# Designing a minibinder against an acyl-CoA thioesterase

The surface this binder covers is mostly a set of strands on an acyl-CoA thioesterase from Eggerthellaceae, bordered by a loop and a short stretch of helix. It mixes hydrophobic side chains with charged ones, most of them acidic.

Target sequence: MEHDAYLETVRSYFADDLFAMKTSGIRIVDAEPGSSVVAVTVDERHHNAKGGVMGGLYLTMADFASAIADWDENEINMTVSSSMQFTDMPRGNELIATCSAKRRGRTMGFYDIDICDSEGRLVAHGSYSLMHRPLPAN

Starting binder, a helical design of 93 residues: MSFDEAFQELKAAFKEVAEEVKRRAGSPNAEELEASVREIRRLLGALAVLLEEINESPLSPEELAEREAEFEERLERIREDLAALARRVFGSS

Every structure and outcome here is an in silico prediction, and nothing has been measured.

At the start, the binder's second helix lies across the strands. Its R38 and R42 form salt bridges with target D114, R41 hydrogen-bonds to target S100, V49 rests against target V29, E94 and I96, and E52 pairs with target R27. From the first helix, Q8 and K11 meet target H3, and K11 also pairs with target D30 and E32. Each variant is built on the running best and compared with it.

## Variant 1: Q8R

What happens when a glutamine in the binder's first helix becomes arginine?

Result: Q8R outperforms the starting design in silico and becomes the running best. The glutamine lay against target H3, whereas the arginine has no lasting contact. Elsewhere, binder R41 settles against target T98. Added positive charge may suit this acidic surface, but the contacts at position 8 do not explain the gain.

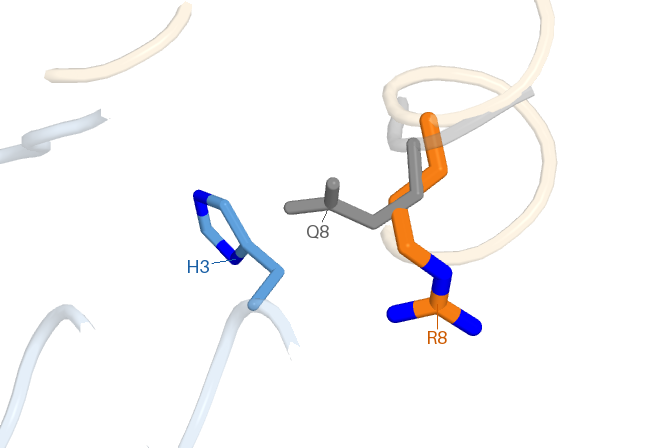
Q8R beside target H3, with the old side chain in gray, the new one in orange and target residues in blue. Here and below, any dashes link polar atoms that lie close in one sampled model; the description keeps to bonds found in a majority of the models.

## Variant 2: R74Y

How does tyrosine compare with arginine at this position in the third helix?

Result: R74Y is predicted to be very harmful. Both residues hydrogen-bond to the backbone of target S118, though binder R41 now loses touch with target T98. Keeping the hydrogen bond is evidently not enough. Arginine's charge may matter beside the acidic loop that carries target E119.

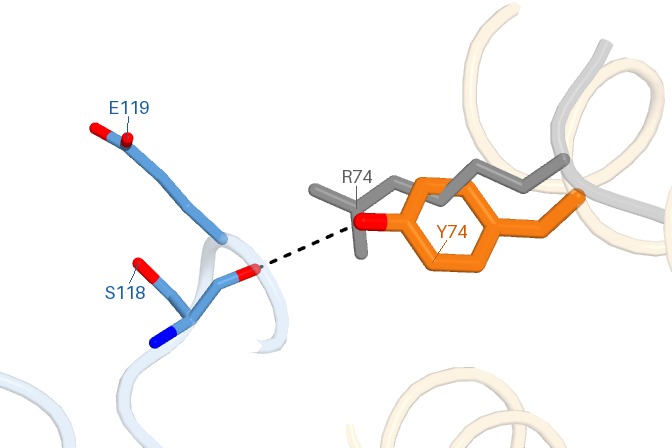
R74Y with target S118 and E119.

## Variant 3: R38H

What does histidine do at position 38 of the second helix?

Result: The variant underperforms in silico by a wide margin. In the running best, R38 forms salt bridges with target D112 and D114 and a hydrogen bond with target H125. Histidine only grazes target S100, D112 and D114. Shorter and mostly uncharged, it is probably a poor partner for these aspartates.

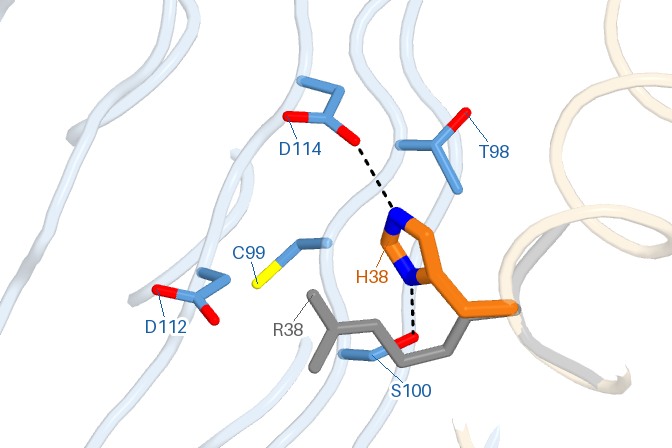
R38H with target T98, S100, D112 and D114, the old binder superimposed on the new pose.

## Variant 4: E53K

What follows from reversing a charge near the end of the second helix?

Result: E53K is computed to be favorable and is carried forward. The glutamate had no stable partner, while the lysine lies against target E94 and forms a salt bridge with it. Replacing a like charge with an opposite one plausibly explains the gain, even though binder R38 loses its bridge to target D112.

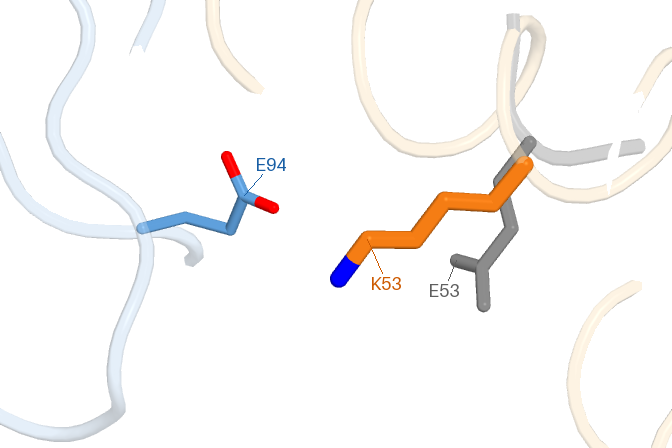
E53K with target E94.

## Variant 5: A46G

What is the effect of removing a methyl group midway along the second helix?

Result: The prediction is that A46G is harmful. Alanine brushes target I96 and the loop from D117 to G120, and glycine keeps only the faint contact with I96. Binder K11 gains a bridge to target E32 and V49 reaches target V29, but K53 fits less closely against target E94. Glycine may leave a gap, and it also tends to destabilize helices.

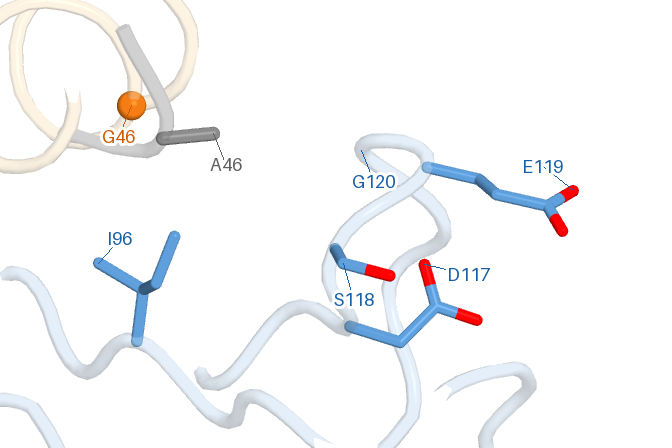
A46G with target I96 and the loop from D117 to G120.

## Variant 6: K11R/K15R/R42V

How do two arginines in the first helix combine with a valine in the second?

Result: Together they are computed to be strongly unfavorable. Binder R11 and R15 keep the lysines' salt bridges to target D30 and E32, and R11 adds contact with target H3. V42 still touches target D114 and C116, but loses the bridge to D114 and the contact with target L122. Binder R74 also releases target S118. R42V is the likeliest cause, though it is not tested alone.

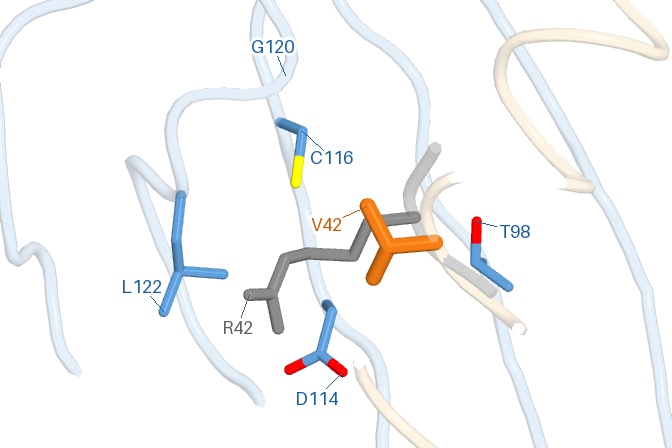
R42V with target D114, C116, G120 and L122.

## Variant 7: S57G

What does glycine do in the binder loop after the second helix?

Result: S57G is predicted to be harmless, with no clear gain, so the running best stands. Neither residue engages the target, and loops often accommodate glycine.

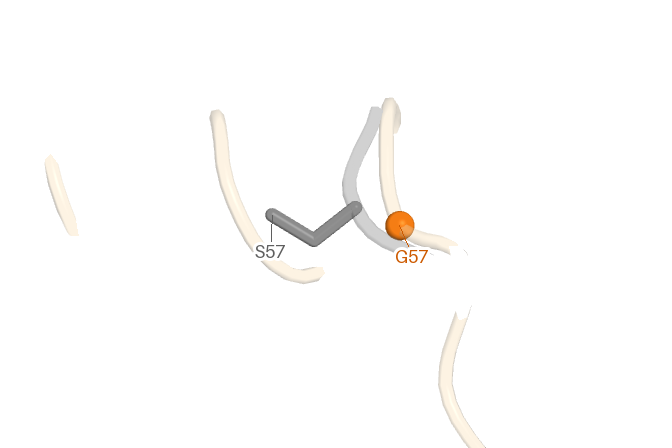
S57G, with no target residue close enough to be drawn.

## Variant 8: R74G

What happens when position 74 has no side chain?

Result: R74G underperforms severely in silico. The hydrogen bond to the backbone of target S118 disappears, as does the one from binder K22 to the backbone of target A101. Binder R42 and K53 lose close contact with target L122 and E94, respectively. Glycine may loosen the helix, but like tyrosine it also removes the positive charge, a possible common cause.

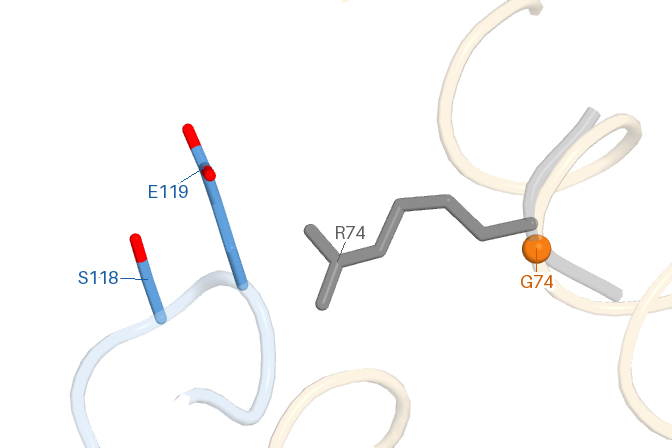
R74G with target S118 and E119.

## Variant 9: L43H

How does histidine fare where the second helix passes the target loop?

Result: L43H performs about level with the running best in silico and is not kept. Leucine only skims target E119 and G120, whereas histidine hydrogen-bonds to the backbone of E119 and rests against G120. A hydrogen bond at the rim may gain little over the bonds to water that it replaces.

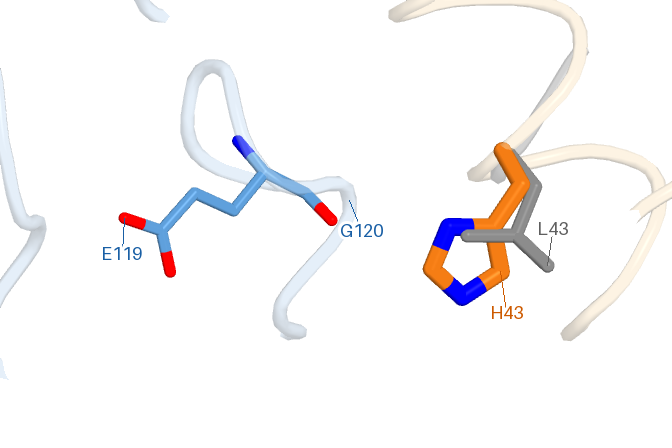
L43H with target E119 and G120.

## Variant 10: K11Q/G45A/R74Q

What comes of placing glutamines in the first and third helices and alanine in the second?

Result: The combination is computed to be unfavorable. Binder Q11 holds target D30 by a hydrogen bond in place of a salt bridge, and Q74 loses target S118. G45 sat lightly against target V37, I96 and T98, and alanine now presses on V37. Binder R42 gains a hydrogen bond to the backbone of target G120. Lost charge or crowding could be responsible, and this variant cannot separate them.

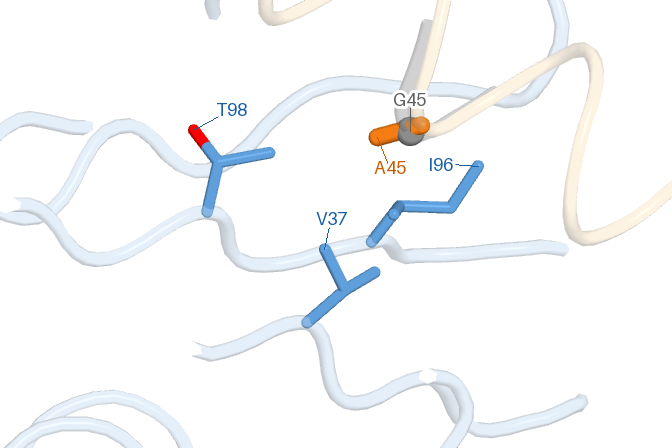
G45A with target V37, I96 and T98.

## Variant 11: G45Q

What does glutamine alone do at position 45?

Result: A large harmful effect is predicted. Glutamine meets target V37, but binder R41 loses its hold on target S100, and K22 loses its hydrogen bond to target A101. Glycine probably lets the helix lie close to the strands, and a side chain here may wedge them apart. That would fit the alanine variant too.

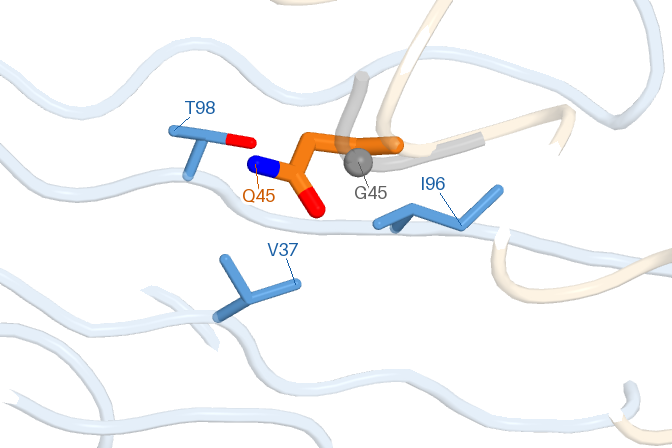
G45Q with target V37, I96 and T98.

## Variant 12: R67K

How does exchanging one basic residue for another play out in the third helix?

Result: R67K is computed to be neutral and is left behind. The charge is preserved, and neither side chain makes a persistent contact with the target.

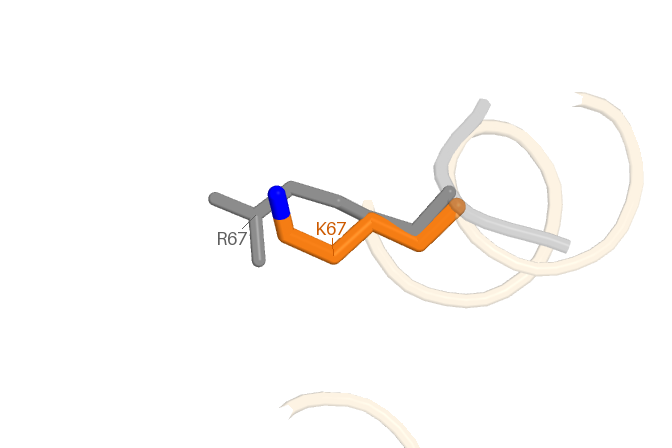
R67K, with no target residue near enough to show.

## Variant 13: L43D

What about aspartate at position 43?

Result: This variant underperforms the running best in silico. Leucine's light contacts with target E119 and G120 vanish. Binder K11 and V49 pick up target H3 and V29, while R41 and K53 lose close contact with target T98 and E94. Since histidine is tolerated here, the likely problem is negative charge near target E119.

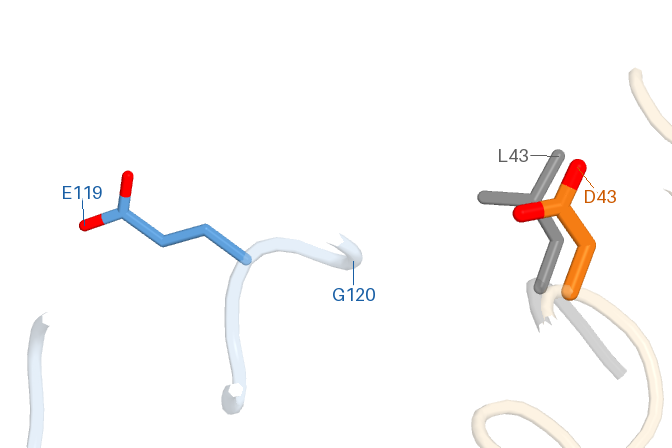
L43D with target E119 and G120.

## Variant 14: V49H

What changes when histidine replaces this valine in the second helix?

Result: V49H is computed to be highly unfavorable. Valine lies against target E94 and I96. Histidine touches target A39 and I96 and hydrogen-bonds to E94, but binder R42 and K53 lose their close fit to target C116 and E94. New salt bridges from binder K11 and R38 do not compensate. A bulky polar ring probably suits this largely hydrophobic patch poorly.

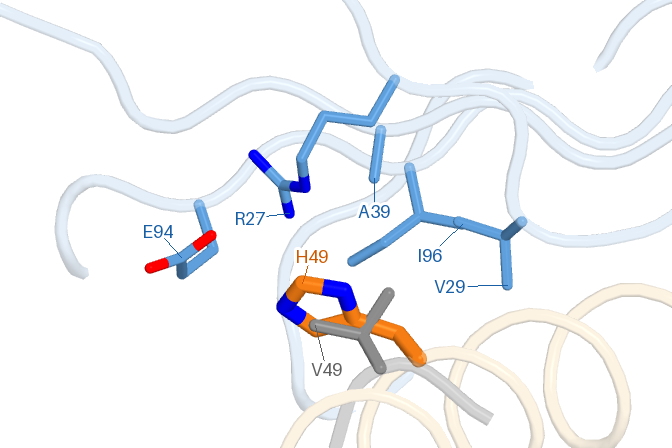
V49H with target V29, A39, E94 and I96.

## Variant 15: E56T

What is the effect of trading glutamate for threonine in the binder's loop?

Result: The prediction is essentially unchanged, and E56T is not adopted. Neither residue holds a target contact in this comparison, so the charge appears to matter little.

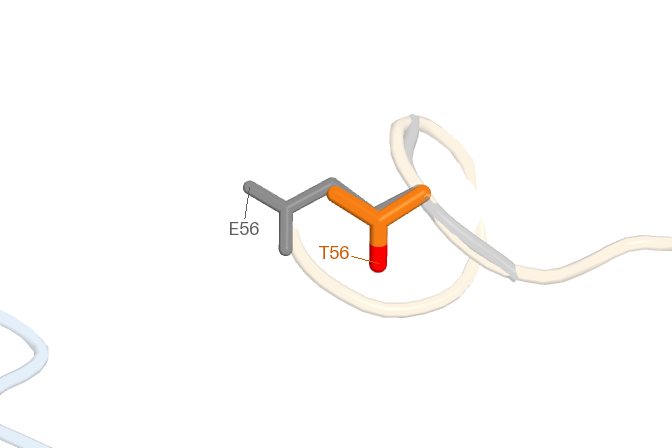
E56T, with no target residue close enough to appear.

## Variant 16: E39R/A46V/E52L

How does the second helix respond to a charge reversal and two hydrophobic substitutions?

Result: The set is predicted to be helpful and becomes the running best. Position 39 has no firm contact before or after. Binder V46 fits against target S118, which alanine only brushed. L52 gives up the salt bridge to target R27 and leans on target V29, and V49 shifts from target E94 to V29. Binder K11 gains a bridge to target E32, and R42 a hydrogen bond to the backbone of target G120. Better hydrophobic packing and a more positive charge could both contribute, so no single substitution gets the credit.

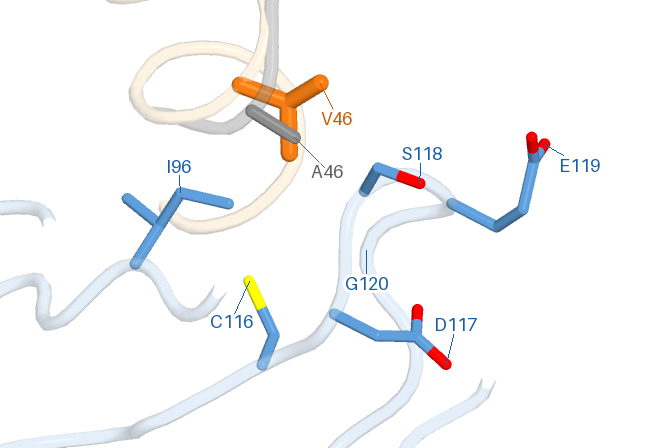
A46V with target I96, C116 and the loop from D117 to G120.

## Variant 17: K15S/R41K/L52M

What happens with serine in the first helix and lysine and methionine in the second?

Result: The variant roughly matches the running best in silico and is not retained. Binder S15 loses the bridge to target E32. K41 stays against target T98 and S100 and adds C99, while its hydrogen bond moves from S100 to target S35. M52 spans target R27 and V29, and binder R38 regains target D112. Each change may be mild, or gains and losses may cancel.

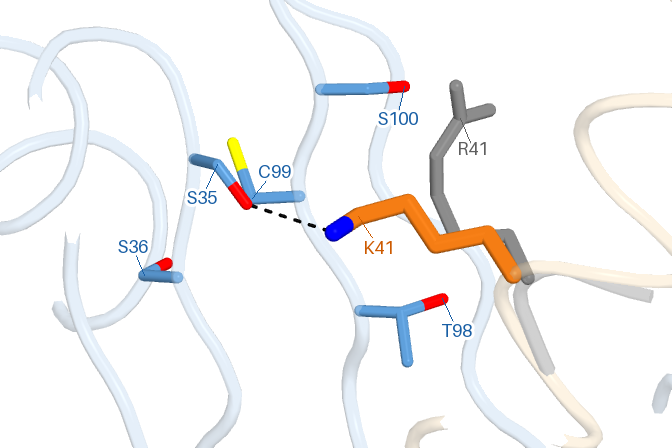
R41K with target S35, T98, C99 and S100.

## Variant 18: R8F

How does an aromatic ring behave at position 8 of the first helix?

Result: R8F is predicted to be harmless but no better, so arginine stays. Phenylalanine rests against target H3, where arginine had no regular partner, and binder R38 gains a hydrogen bond to target H125. With phenylalanine doing as well as arginine, positive charge does not seem essential here.

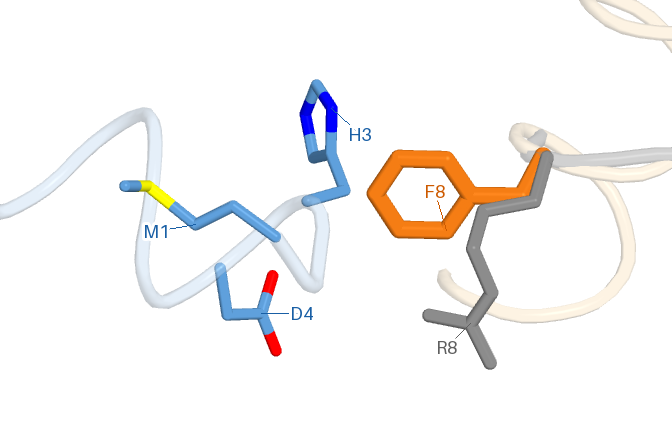
R8F with target M1, H3 and D4.

## The final design

The overall best is variant 16, carrying Q8R/E39R/A46V/E52L/E53K. It far outperforms the starting design in silico, and its interface is predicted with confidence.

Final sequence: MSFDEAFRELKAAFKEVAEEVKRRAGSPNAEELEASVRRIRRLLGVLAVLLLKINESPLSPEELAEREAEFEERLERIREDLAALARRVFGSS

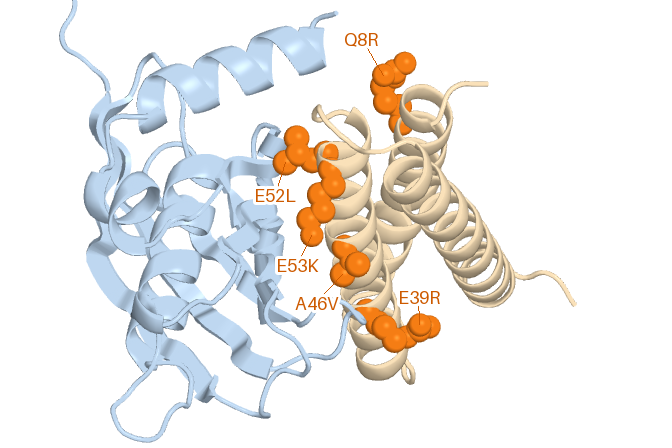
The final complex, with the target in pale blue, the binder in pale orange and the side chains that differ from the start as orange spheres.

## What this target wants from a binder

The predictions favor long, positively charged side chains facing the target's acids. Binder R38 and R42 pair with target D114, and K53 with target E94. R74 holds the backbone of target S118 and, in the final model, forms a salt bridge with target E119. The evidence is most direct for positions 38, 53 and 74, which are each tested alone. Binder K11 and K15 add bridges to target D30 and E32, though K15 may be dispensable.

Among these charges, the predictions favor a closely fitting second helix. That means glycine at 45, valine at 46 against target S118, valine at 49 against target V29 and I96, and leucine or perhaps methionine at 52 against V29. Arginine, or perhaps lysine, at 41 covers target T98 and S100. Binder positions 56, 57 and 67 tolerate the changes tried.

The predictions argue against removing the charge at 38 or 74, and probably at 42. They also disfavor bulk at 45, glycine at 46, a polar ring at 49, and acidic side chains at 43 or 53, where the binder faces the target's own glutamates.